Biochemist: The target is a HicB family antitoxin from Actinomycetes: MSKAVGTPRLADRFSYSVSYSTDDGSFVATVAEFPSLSWIAEERRAAEDGLVAVVEEVLLDMEHSGESVPQPFGERVFSGKFNLRLPTSLHRELALRAEREHQSLNTVVVSLLSRRT

The starting nanobody, numbered sequentially, is: QVQLVESGGGSVQAGGSLRLSCAASGRTFSKLIMAWFRQAPGKERENVAVILPRTGYPYYAESVKGRFTISRDNAKNTVYLQMNSLKPEDTAVYYCAAIELASLRFLGTDGVDYWGQGTQVTVSS

In silico complex, binder last:
Amino acid sequence: MSKAVGTPRLADRFSYSVSYSTDDGSFVATVAEFPSLSWIAEERRAAEDGLVAVVEEVLLDMEHSGESVPQPFGERVFSGKFNLRLPTSLHRELALRAEREHQSLNTVVVSLLSRRT
Amino acid sequence: QVQLVESGGGSVQAGGSLRLSCAASGRTFSKLIMAWFRQAPGKERENVAVILPRTGYPYYAESVKGRFTISRDNAKNTVYLQMNSLKPEDTAVYYCAAIELASLRFLGTDGVDYWGQGTQVTVSS
Repeated sequence: MSKAVGTPRLADRFSYSVSYSTDDGSFVATVAEFPSLSWIAEERRAAEDGLVAVVEEVLLDMEHSGESVPQPFGERVFSGKFNLRLPTSLHRELALRAEREHQSLNTVVVSLLSRRT
Repeated sequence: QVQLVESGGGSVQAGGSLRLSCAASGRTFSKLIMAWFRQAPGKERENVAVILPRTGYPYYAESVKGRFTISRDNAKNTVYLQMNSLKPEDTAVYYCAAIELASLRFLGTDGVDYWGQGTQVTVSS
């Protein structure tokens, strides 16, 4: 019944992050799909809302000039498969770890990558 | 190059109102983020309000939220600051500022591309 379940504006679908900067004494918002953009505000919500508004302005400007807009990361299809090249010594270390822990090489690599956040 | 000329400053009693204007010339106004900054004696210049060019989305410093209103008239290449419920703490030189949308990085005064010469606002108790 409510239209609130519909698709959000494109500007709302990008990958925003907000963090507090002790150097600036302010919240800083960034967006992964537009790495040069940032916005600072005294409150977390204001920083994010401000950057969303800026992204909306940039999208309108890009449309006017005929530039293609980036696809939101969350809407991209990722298979989860890719080819990885490693130094042979690192490959050996991972293989030995996998054997000791009774896990596949893939599982060991995924576990280690996941710990970086 | 963009030139910014402020007007509307002056003296007013606490609780009063003033409306500042800033006329922009030179480049396409519709691509400029417009802002007001102020500088009280002995203090650093601080952002007061910002307005985005196409959507008109406004931002306000917490100290002026609810009292000040930024607006723009793209047909007149002018940005306004309506200042209500003025306090002695609002006494400062007020500067019009412009930031080009294509090179946007808003980190306080570092991101401003063009400044006006300023207009004095004095609020007496």

Structural biologist: Every structure and binding outcome here is computed, not measured.

Biochemist: Do the binder swaps T55R and Y57F, both in CDR2, help or hurt?

Structural biologist: They hurt predicted binding. T55 hydrogen-bonds to the target's E57, and the binder's Y57 rests against the target's A53. The variant has no reliable modelled placement, so I can't say which swap is responsible.

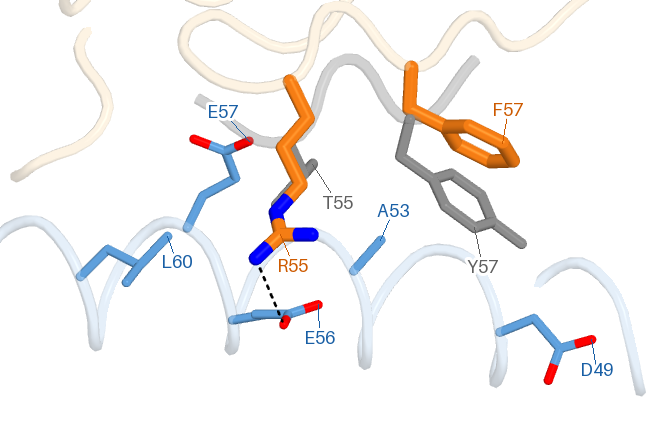
T55R and Y57F near target A53, E56 and E57, with old side chains gray, new ones orange and target residues blue. Throughout, dashed lines are the polar contacts of just the one model drawn; the text follows the consensus of the predictions, so the two can differ.

Biochemist: Suppose a design with S30L, T55N and A102R binds about as well as the start. True or false?

Structural biologist: False; it is predicted to bind better and becomes the current lead. N55 keeps the hydrogen bonds to target E57 and adds one to the backbone of target A53. In CDR3, A102 has no steady contact, whereas R102 forms salt bridges with target D61 and E67 and touches V58 and M62. Position 30 in CDR1 makes no lasting contact either way. Arginine suits that acidic patch, but the whole binder shifts and no swap is isolated.

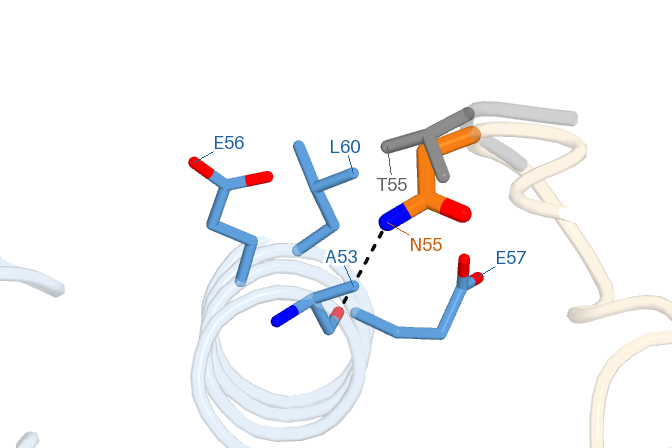
T55N beside target A53, E56, E57 and L60.

Biochemist: How do P53R, Y59L and L101I together affect affinity?

Structural biologist: Predicted affinity falls sharply. In the lead, the binder's P53 touches target E57, its Y59 meets target W39, and its L101 lies across target E57, V58 and D61. The variant cannot be placed with confidence, leaving no new contacts to explain the loss.

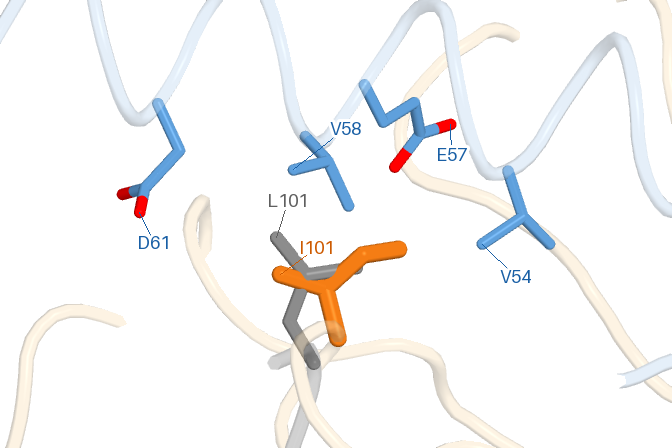
L101I beside target V54, E57, V58 and D61.

Biochemist: Does F106V in CDR3 help or hurt?

Structural biologist: Neither, in the prediction. F106 leans on I40 in a target strand, while valine only grazes S38 and I40. The ring seems dispensable, but the current lead stays.

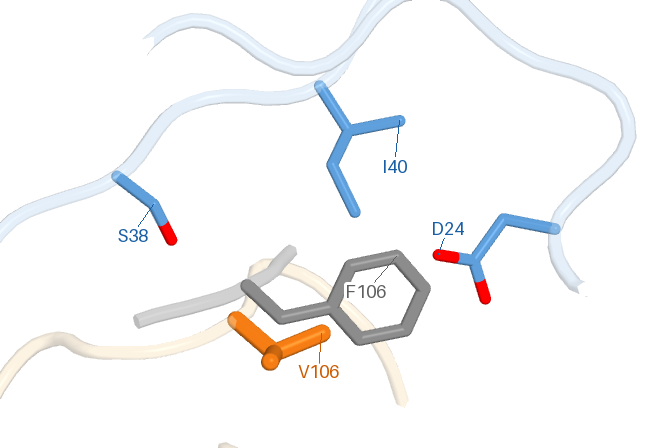
F106V near target D24, S38 and I40.

Biochemist: Say N55K leaves binding about the same. Is that true?

Structural biologist: No; predicted binding is far better, and this becomes the current lead. Lysine gives up the asparagine's side-chain hydrogen bonds but keeps the backbone bond to target E57. It lies along E56, E57 and L60 of the target helix and forms a salt bridge with E56. A long chain with a charged tip plausibly suits that greasy, acidic surface. Arginine fared worse here earlier, but alongside Y57F and in a different background, so charge alone may not suffice.

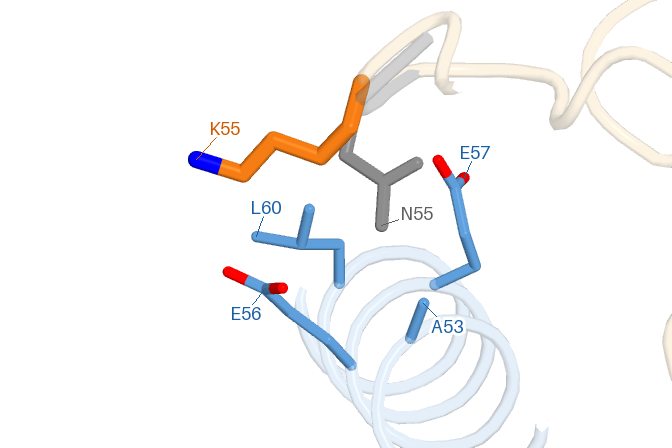
N55K beside target A53, E56, E57 and L60.

Biochemist: What does R54N, next door in CDR2, do to affinity?

Structural biologist: It lowers the computed affinity. R54 reaches target L60 and H64 and forms a salt bridge with D61. Asparagine contacts only target E57, and the binder's K55 also loses touch with L60. An added hydrogen bond to E57 apparently cannot replace arginine's reach and charge.

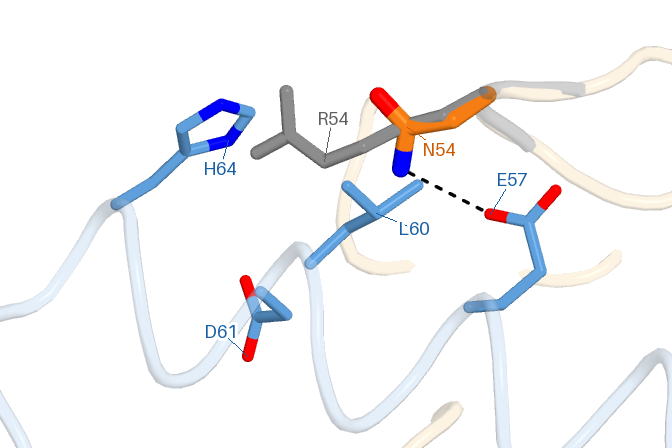
R54N near target E57, L60, D61 and H64.

Biochemist: Do L104A and F106V together help or hurt?

Structural biologist: They help predicted binding, and both carry forward in the current lead. A104 loses leucine's contacts with target W39 and V54 but keeps its backbone bond to S38. Where F106 touches target D24 and I40, V106 pairs backbone to backbone with S38 and I40 and rests against W39. Smaller side chains may let CDR3 settle along the target strand. F106V alone was neutral in an earlier lead and L104A is never tried alone, so the gain may need both.

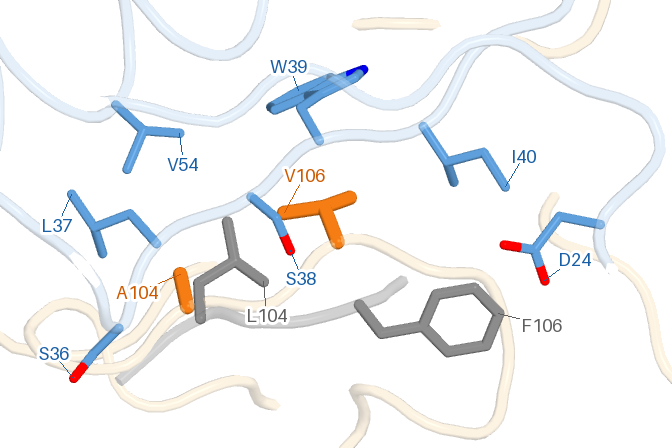
L104A and F106V near target S38, W39, I40 and V54.

Biochemist: True or false: the L107I variant and the current lead bind about equally?

Structural biologist: True, as modelled. At this CDR3 position, leucine and isoleucine both sit against target I40, so moving the branch seems to matter little. The lead keeps L107.

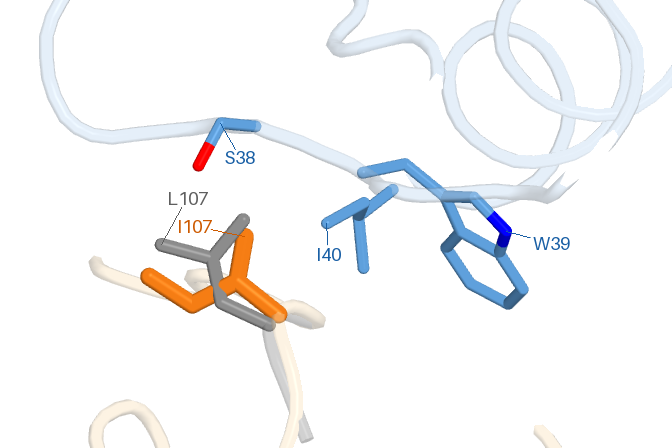
L107I beside target S38, W39 and I40.

Biochemist: And the effect of L107S on affinity?

Structural biologist: None discernible in the prediction, so L107 stays again. Serine still touches target I40 and adds a hydrogen bond to its backbone, perhaps offsetting the lost hydrophobic surface.

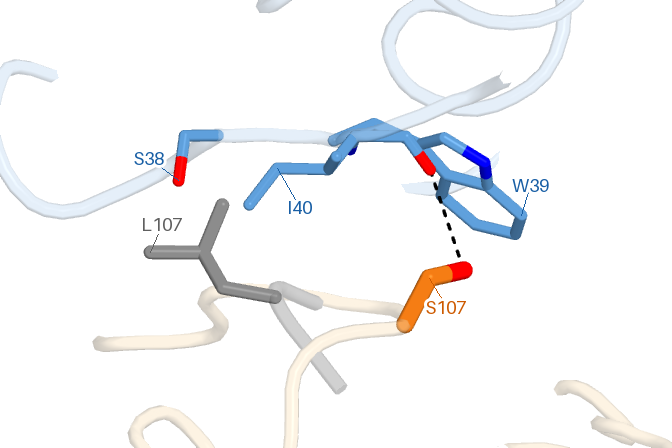
L107S beside target S38, W39 and I40.

Biochemist: Do L52I, Y57W and Y59R help or hurt?

Structural biologist: They hurt predicted binding badly. I52 keeps leucine's contacts with target A53 and E57. The binder's W57 covers target D49, G50 and A53, where tyrosine only skims the helix. But R59 merely brushes target W39, which Y59 lies against, and the binder's K55 ends up near the like-charged target R9. Either change could be costly, though the three swaps can't be separated.

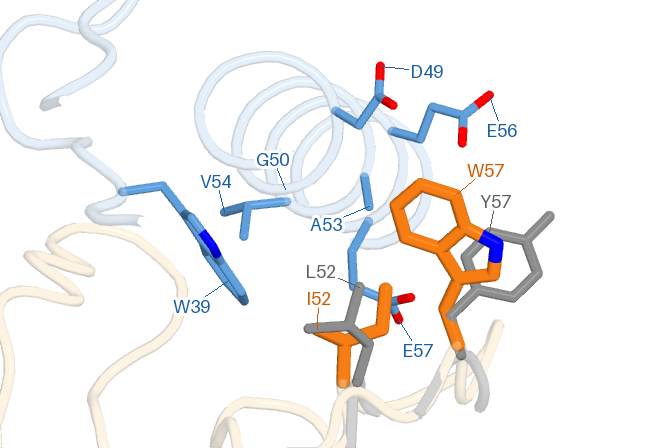
L52I and Y57W near target W39, D49, G50, A53 and E57.

Biochemist: Suppose R54D binds about as well as the current lead. True or false?

Structural biologist: False; it is expected to bind worse. Aspartate keeps the backbone bond to target E57 but puts a negative charge beside it, and loses arginine's contacts with L60, D61 and H64. Since neutral asparagine also falls short, repulsion is probably only part of the cost.

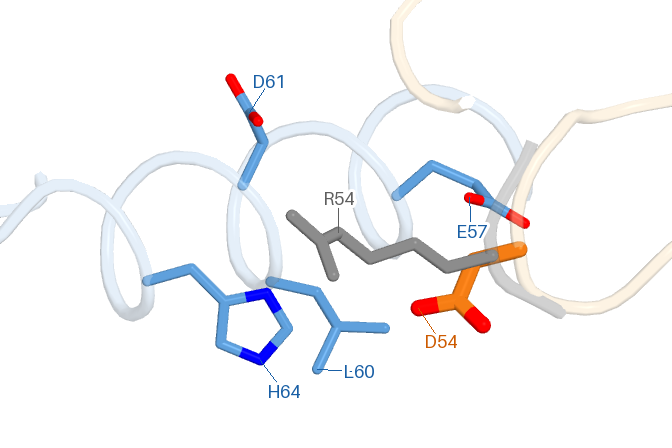
R54D near target E57, L60, D61 and H64.

Biochemist: How does affinity respond to R102L, V106G and L107A?

Structural biologist: The modelled affinity decreases. L102 still touches target V58 and gains a backbone bond to S36, but the salt bridges to D61 and E67 vanish. G106 loses valine's backbone pairing with the strand, perhaps through added flexibility, and A107 touches target W39 instead of I40. Position 107 tolerates serine, so I suspect the other two swaps, without proof.

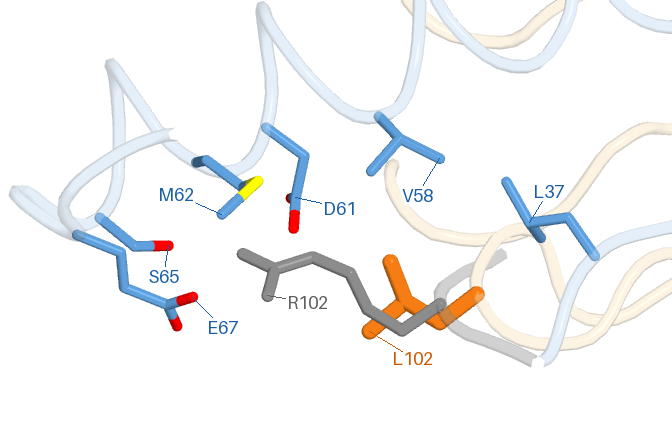
R102L near target V58, D61, M62 and E67.

Biochemist: Does L101W help or hurt?

Structural biologist: It hurts greatly, by prediction. Tryptophan keeps leucine's contacts with target V58 and D61 but loses E57, and the binder's V106 loses its backbone bond to target I40. The bulky ring probably disturbs how CDR3 sits between helix and strand.

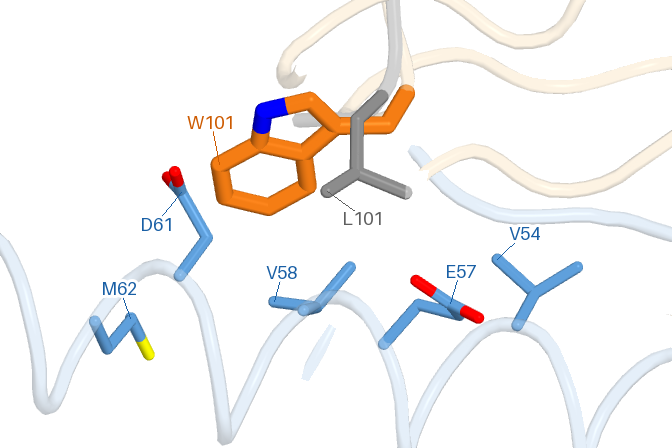
L101W beside target E57, V58, D61 and M62.

Biochemist: Take the claim that I33Y, R54P and Y57L together leave binding about the same. Does it hold?

Structural biologist: No; predicted binding is far worse, with no dependable bound arrangement. In the lead, the binder's I33 in CDR1 and Y57 touch the target helix only lightly, while R54 engages E57, L60, D61 and H64. Proline removes both the charge and the backbone NH, making it a plausible culprit, though it isn't isolated.

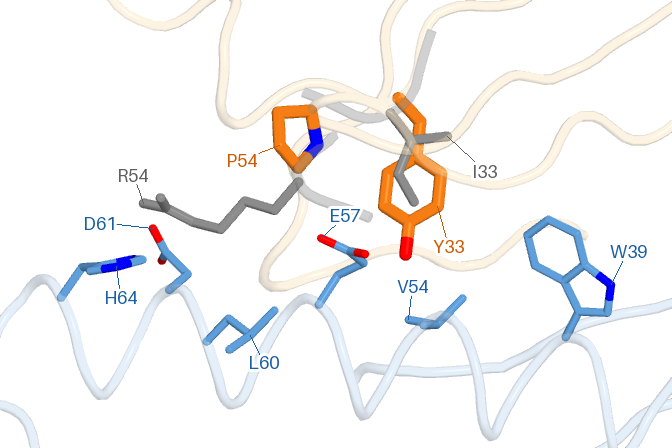
R54P and I33Y near target W39, V54, E57, L60 and D61.

Biochemist: What do L52I and S103N do to affinity?

Structural biologist: Predicted affinity drops steeply. I52 adds target W39 and V54 to leucine's contacts, and N103 hydrogen-bonds to target S36, which serine only grazes. Meanwhile the binder's R54 loses target L60, and K55 no longer lies against target E57. These contacts don't readily explain so large a drop. Both designs containing L52I fare much worse, but it never appears alone.

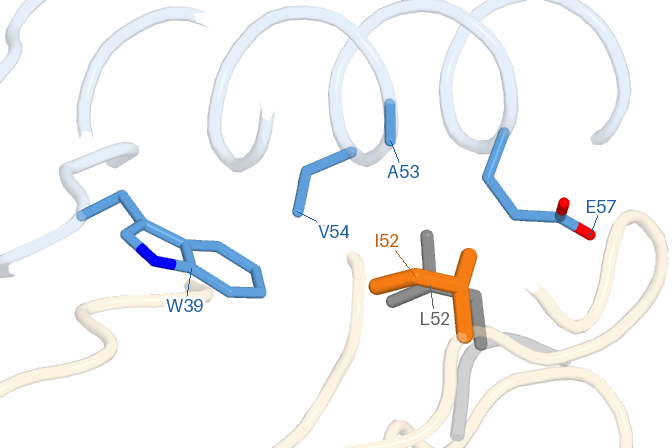
L52I beside target W39, A53, V54 and E57.

Biochemist: Which design comes out best overall?

Structural biologist: The one carrying S30L, T55K, A102R, L104A and F106V. It has a confidently modelled interface and is predicted to bind far better than the start: QVQLVESGGGSVQAGGSLRLSCAASGRTFLKLIMAWFRQAPGKERENVAVILPRKGYPYYAESVKGRFTISRDNAKNTVYLQMNSLKPEDTAVYYCAAIELRSARVLGTDGVDYWGQGTQVTVSS

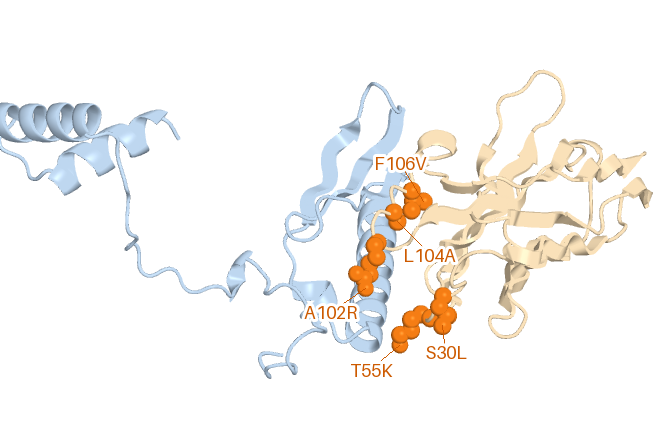
The final complex, with the target pale blue, the binder pale orange and side chains that differ from the start as orange spheres.

Biochemist: So what does this target want from a binder?

Structural biologist: The predictions favor long, positive side chains facing its acidic helix and the loop beyond: binder K55 against target E56, binder K31 and R54 against D61, and binder R102 against D61 and E67. The support is firmest at 54 and 55, where single swaps isolate the effect.

They also favor moderate bulk against that helix, with leucine at binder 101 and, less certainly, L52 and P53 retained. Along the target's S38 to I40 strand, the preferred design uses small A104 and V106 for backbone pairing, with binder Y59 against target W39. Binder position 107 accepts leucine, isoleucine or serine.

The predictions argue against short or acidic residues at binder 54 and tryptophan at 101. From combined swaps only, they also caution against isoleucine at 52, replacing Y59, removing the charge at 102 and glycine at 106.